Design review of a nanobody against UPF0235 protein G4V39_08120 from Thermodesulfobacteriaceae

Target sequence: MDPIVSHPQGVILKIHVQPRAKKTEIVGRHGQAVKIRLAAPPVDGRANEALVAYLAKILSRPRTDFSIISGAKGREKKILIRGATIEEVTKAFGV

Starting nanobody, numbered sequentially like the target: EVQLVESGGGLVQAGGSLRLSCVASGITLENYPNAWYRQPPGNERDWVATILFDRTAYADSVKGRFTVSRDNAKNTLYLQMNSLEPEDTATYYCWDRRHKIWGQGTLVTVSS

All structures and binding effects here were computed, and none was tested experimentally.

Round 1 tried W95N in CDR3. With this swap, the binder was expected to bind less tightly than the starting design, which remained the running best. The binder's Trp95 had only grazed the target's Gly94 and Val95, yet with Asn the complex could not be modelled reliably. The large ring may have supported the binder's own structure.

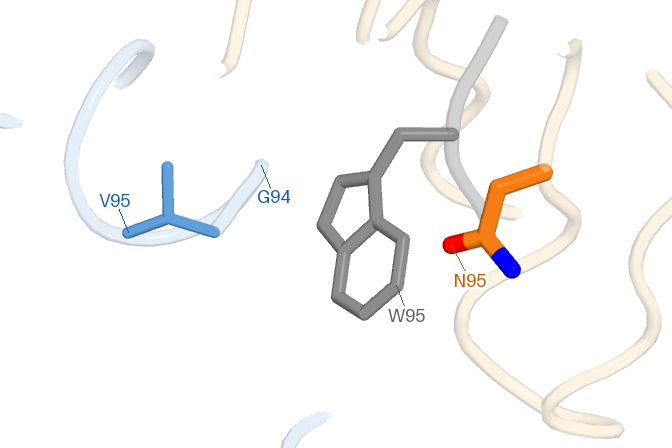
W95N beside target Gly94 and Val95, with the old side chain gray, the new one orange and the target's residues blue. The close-ups each come from a single predicted structure, whose polar contacts are dashed; the text follows the consensus of the predictions, so the two can differ.

Round 2 tried R98S in CDR3. The predicted effect was stronger binding, and the variant became the running best. The binder's Arg98 had formed a salt bridge with target Glu25 but also lay near the positive target Arg37. Ser instead hydrogen-bonded to the backbone of target Ile26, while the binder's Pro33 gained contact with Ile26 and its Arg97 with target Phe93. A small polar group apparently suited this strand better than a long cation among mixed charges.

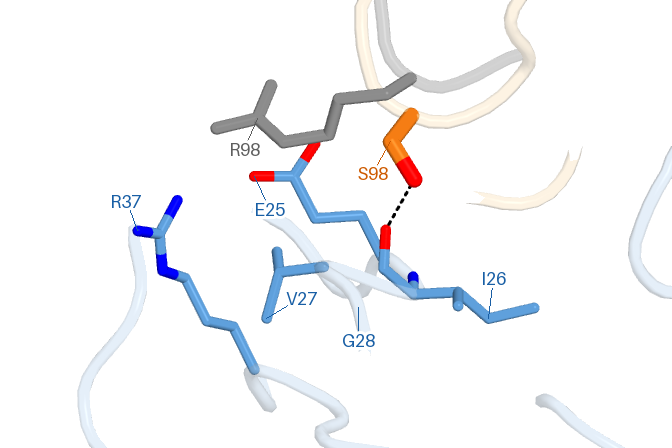
R98S with target Glu25, Ile26 and Arg37.

In round 3, the CDR2 variant Y58S behaved in the model as a binder about equivalent to the running best, and was not kept. Tyr and Ser both just brushed target Glu87, so the ring seemed to add little. Losing the contacts of binder Tyr32 with target Gly28 and binder Pro33 with target Ile26 had no evident cost.

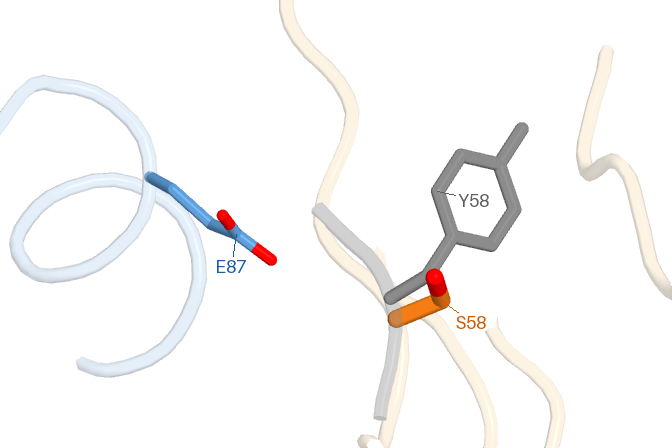
Y58S beside target Glu87.

Round 4 tried R55N in CDR2. As I read the prediction, it was a large gain for binding, and it was carried forward. The binder's Arg55 had made a salt bridge with target Asp2 and a hydrogen bond to the backbone of target Ile4. Asn gave these up, hydrogen-bonded to Asp2 and still lay against the target's helical Ile86 and Thr90. A compact amide may have fitted more easily here, though the contacts alone did not explain so large a gain.

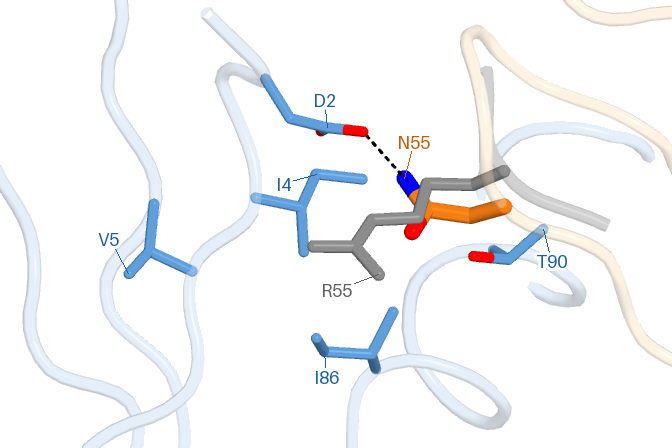
R55N with target Asp2, Ile4, Ile86 and Thr90.

Round 5 tried N31T in CDR1. Per the model, it probably impaired recognition of the target severely, and it was dropped. Thr kept the main-chain hydrogen bond between the binder's Asn31 and target Arg29, and even added contact with that residue. The interface offered no explanation, though a branched side chain might have strained the loop.

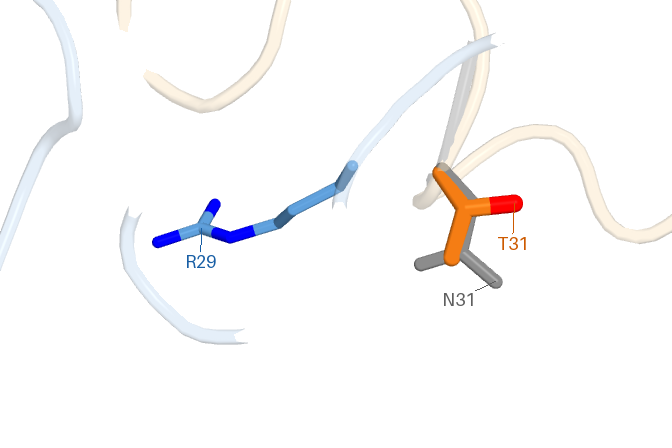
N31T beside target Arg29.

Round 6 tried L52I in CDR2. The predicted binding verdict was much worse, so Leu stayed. The binder's Leu52 had rested on target Phe93, and Ile touched both Phe93 and Thr90. Since the two side chains are equally large and similarly greasy, shape was the likely problem, with Ile branching closer to the backbone.

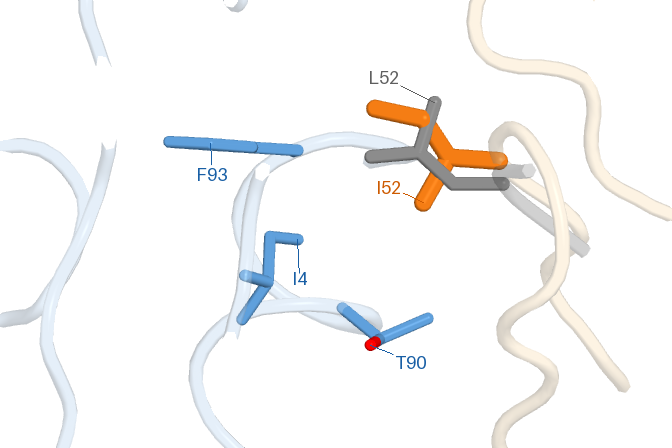
L52I with target Ile4, Thr90 and Phe93.

Round 7 tried F53Y in CDR2. With it, the binder was expected to bind less tightly, and the swap was dropped. The binder's Phe53 had nestled among target Asp2, Pro3, Arg29 and Val34. Tyr kept those neighbours, reached target Ile4 and hydrogen-bonded to the backbone of target Gly28, while the binder's Arg97 lost its bond to the backbone of target Phe93. Accommodating the hydroxyl may have cost more than it returned.

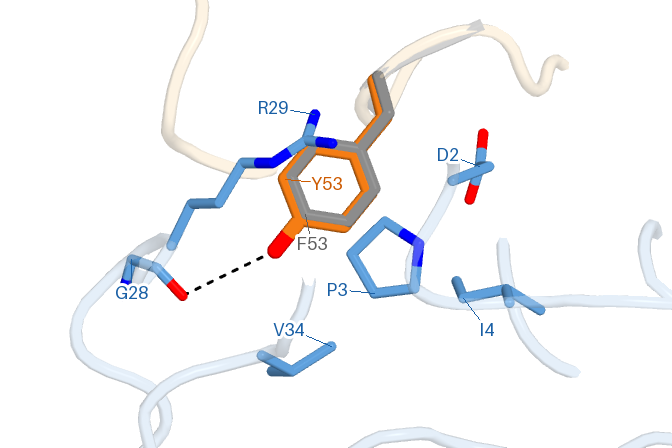
F53Y among target Pro3, Gly28, Arg29 and Val34.

Round 8 tried F53W at the same position. The modelled effect was weaker binding, and Phe was retained. Trp still met target Pro3, Arg29 and Val34 but lost Asp2. New contacts elsewhere, including binder Tyr37 with target Val95, did not compensate. The site seemed poorly suited to a ring larger than that of Phe.

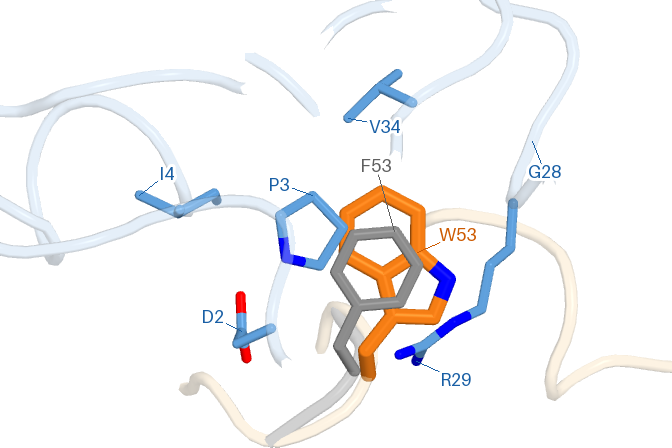
F53W among target Asp2, Pro3, Arg29 and Val34.

In round 9, the CDR1 variant Y32L behaved as an improved binder in the model and became the running best. Leu sat against target Val27, as Tyr had. Nearby, the binder's Asn31 traded its main-chain bond to target Arg29 for close contact with Gly28 and Arg29, and its Pro33 regained target Ile26. The smaller side chain probably let the loop settle along the strand, even though binder Arg97 and Ser98 lost hydrogen bonds to the backbone of target Phe93 and Val27, respectively.

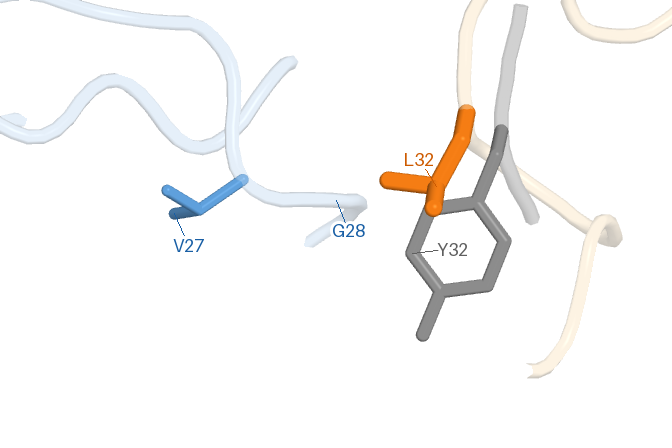
Y32L beside target Val27 and Gly28.

Round 10 tried L52G in CDR2. The way I saw the prediction, it was a large loss for binding, and it was discarded. Gly removed the side chain that had covered target Phe93, and no dependable binding arrangement emerged. Together with the Ile result, this suggested that the position needed both the bulk and the shape of Leu.

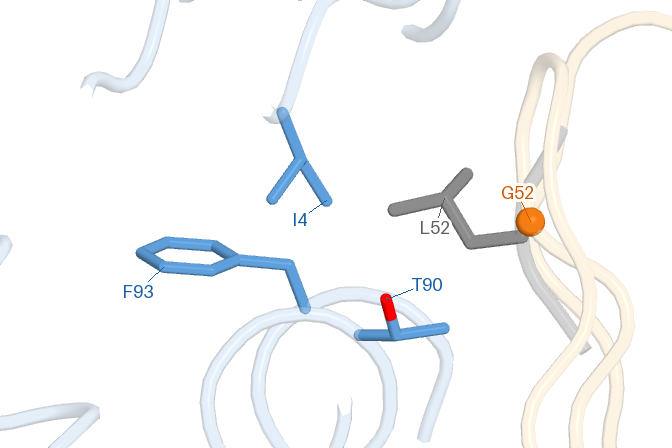
L52G with target Ile4, Thr90 and Phe93.

Round 11 combined P33I + R97Y, in CDR1 and CDR3. Per the model, the pair probably impaired recognition severely, and neither swap was kept. The binder's Pro33 had contacted target Ile26 and Phe93, while its Arg97 had touched target Gly94 and hydrogen-bonded to the backbone of Val95. The variant could not be placed with confidence. Losing proline's rigidity or introducing a bulky ring could each have mattered, but the two were not separated.

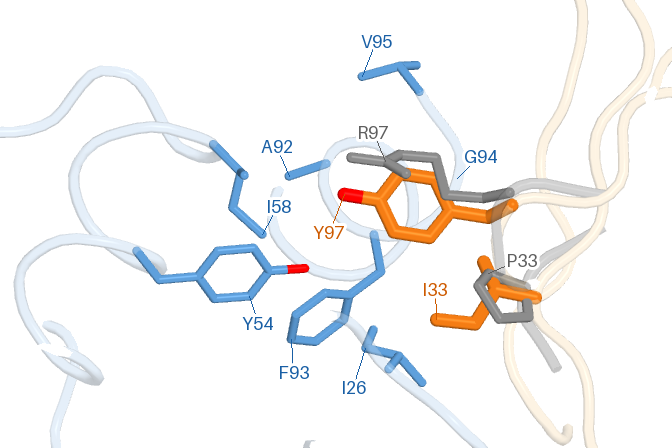
P33I + R97Y laid onto the earlier design's pose, with target Ile26, Phe93, Gly94 and Val95.

Round 12 tried S98G in CDR3. The computed binding verdict was worse, so Ser stayed. The binder's Ser98 had hydrogen-bonded to the backbone of target Ile26, whereas Gly made no lasting contact. Binder Asn31 also lost target Gly28, and binder Trp47 lost target Val95. Smallness alone seemed insufficient here, and the hydroxyl probably helped.

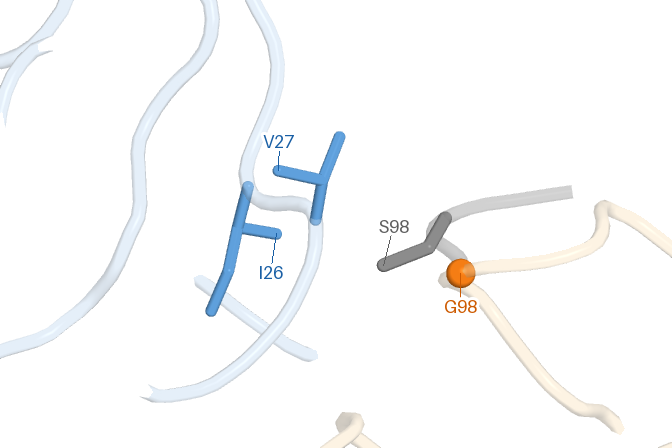
S98G beside target Ile26 and Val27.

Round 13 tried D54E in CDR2. With it, the binder was expected to bind about as tightly, and the running best stood. The binder's Asp54 had shared a backbone hydrogen bond with target Asp2 while holding a negative charge near it. Glu kept the bond and eased that proximity, so the repulsion was apparently minor.

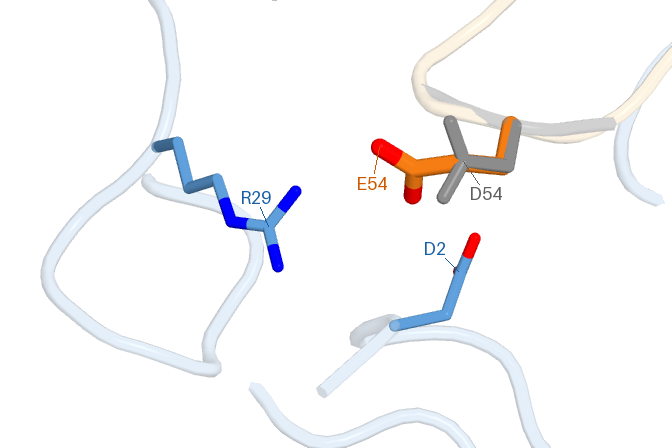
D54E with target Asp2 and Arg29.

Round 14 combined N34Q + R97K, in CDR1 and CDR3. The predicted effect was stronger binding, and both swaps were carried forward. Neither Asn nor Gln at binder position 34 touched the target consistently. Lys97 kept the contact with target Gly94 and the bond to the Val95 backbone, and now also lay against Val95. Binder Leu32, Pro33 and Thr50 gained contact with target Ile26, Gly94 and Lys91, respectively. The interface appeared snugger, but neither swap could be credited alone.

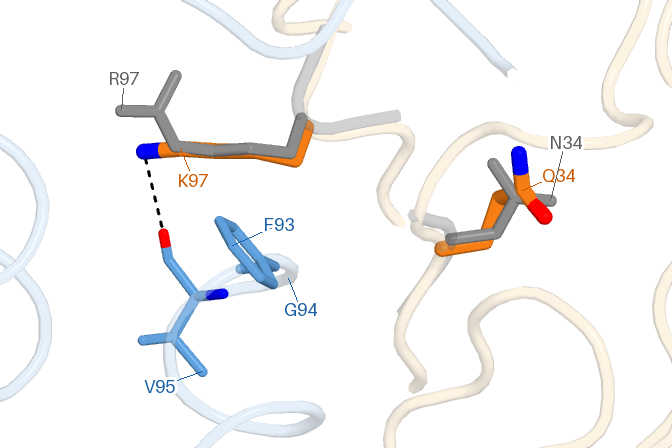
N34Q + R97K with target Phe93, Gly94 and Val95.

In round 15, the CDR2 variant D54N behaved in the model much like the running best, and was not adopted. Asn removed the negative charge and preserved the backbone bond with target Asp2, while binder Leu32 lost touch with target Ile26. As with Glu, the main chain seemed to matter more than the charge.

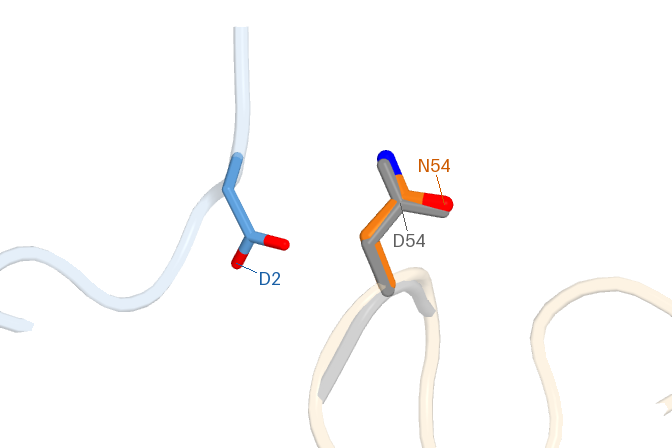
D54N beside target Asp2.

Round 16 tried F53L in CDR2. I read it as a large predicted loss for binding, and Phe stayed. Leu still touched target Pro3 and Arg29 but no longer reached Val34. The hydrogen bonds of binder Asn55 with target Asp2 and binder Tyr58 with target Glu87 also disappeared. Leu probably underfilled a site where Tyr and Trp had seemed too large.

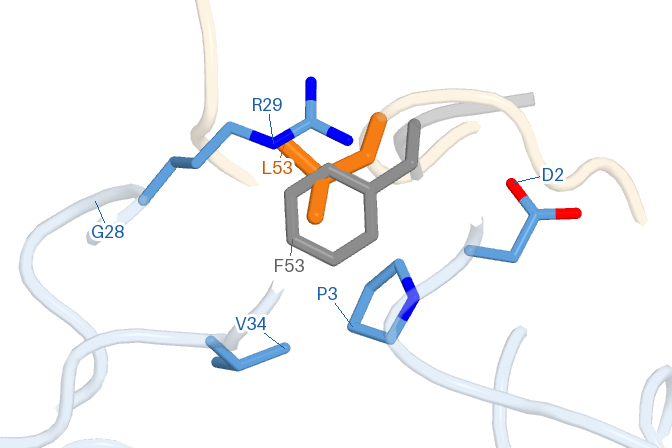
F53L among target Pro3, Arg29 and Val34.

The best design overall came from round 14. It carried Y32L + N34Q + R55N + R97K + R98S, had a confidently modelled interface and was predicted to bind far better than the start.

Final sequence: EVQLVESGGGLVQAGGSLRLSCVASGITLENLPQAWYRQPPGNERDWVATILFDNTAYADSVKGRFTVSRDNAKNTLYLQMNSLEPEDTATYYCWDKSHKIWGQGTLVTVSS

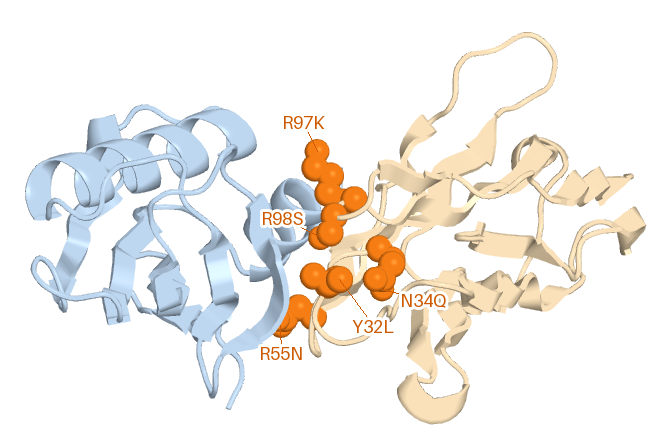
The whole final complex, with the target pale blue, the binder pale orange and the side chains that differ from the start as orange spheres.

For this target, the predictions favored closely fitted hydrophobic side chains in the binder: Leu52 on target Phe93, Phe53 among target Pro3, Arg29 and Val34, and Leu32 along target Ile26 and Val27. They favored small polar residues over Arg at binder position 55, where Asn met target Asp2, and at 98, where Ser met the target's Ile26 backbone. They also supported keeping the binder's Asn31, Trp95 and, less certainly, Pro33, and using Gln34 and Lys97 as a pair. Binder positions 54 and 58 tolerated the swaps tried. The framework contacts, binder Trp47 with target Lys91 and Val95 and binder Lys63 with target Glu87, were never probed directly.

The predictions argued against Thr at binder position 31, Ile or Gly at 52, Tyr, Trp or Leu at 53, Asn at 95, Gly at 98, and P33I + R97Y together. Added contacts and salt bridges were unreliable guides, and side-chain size and shape appeared to count for more.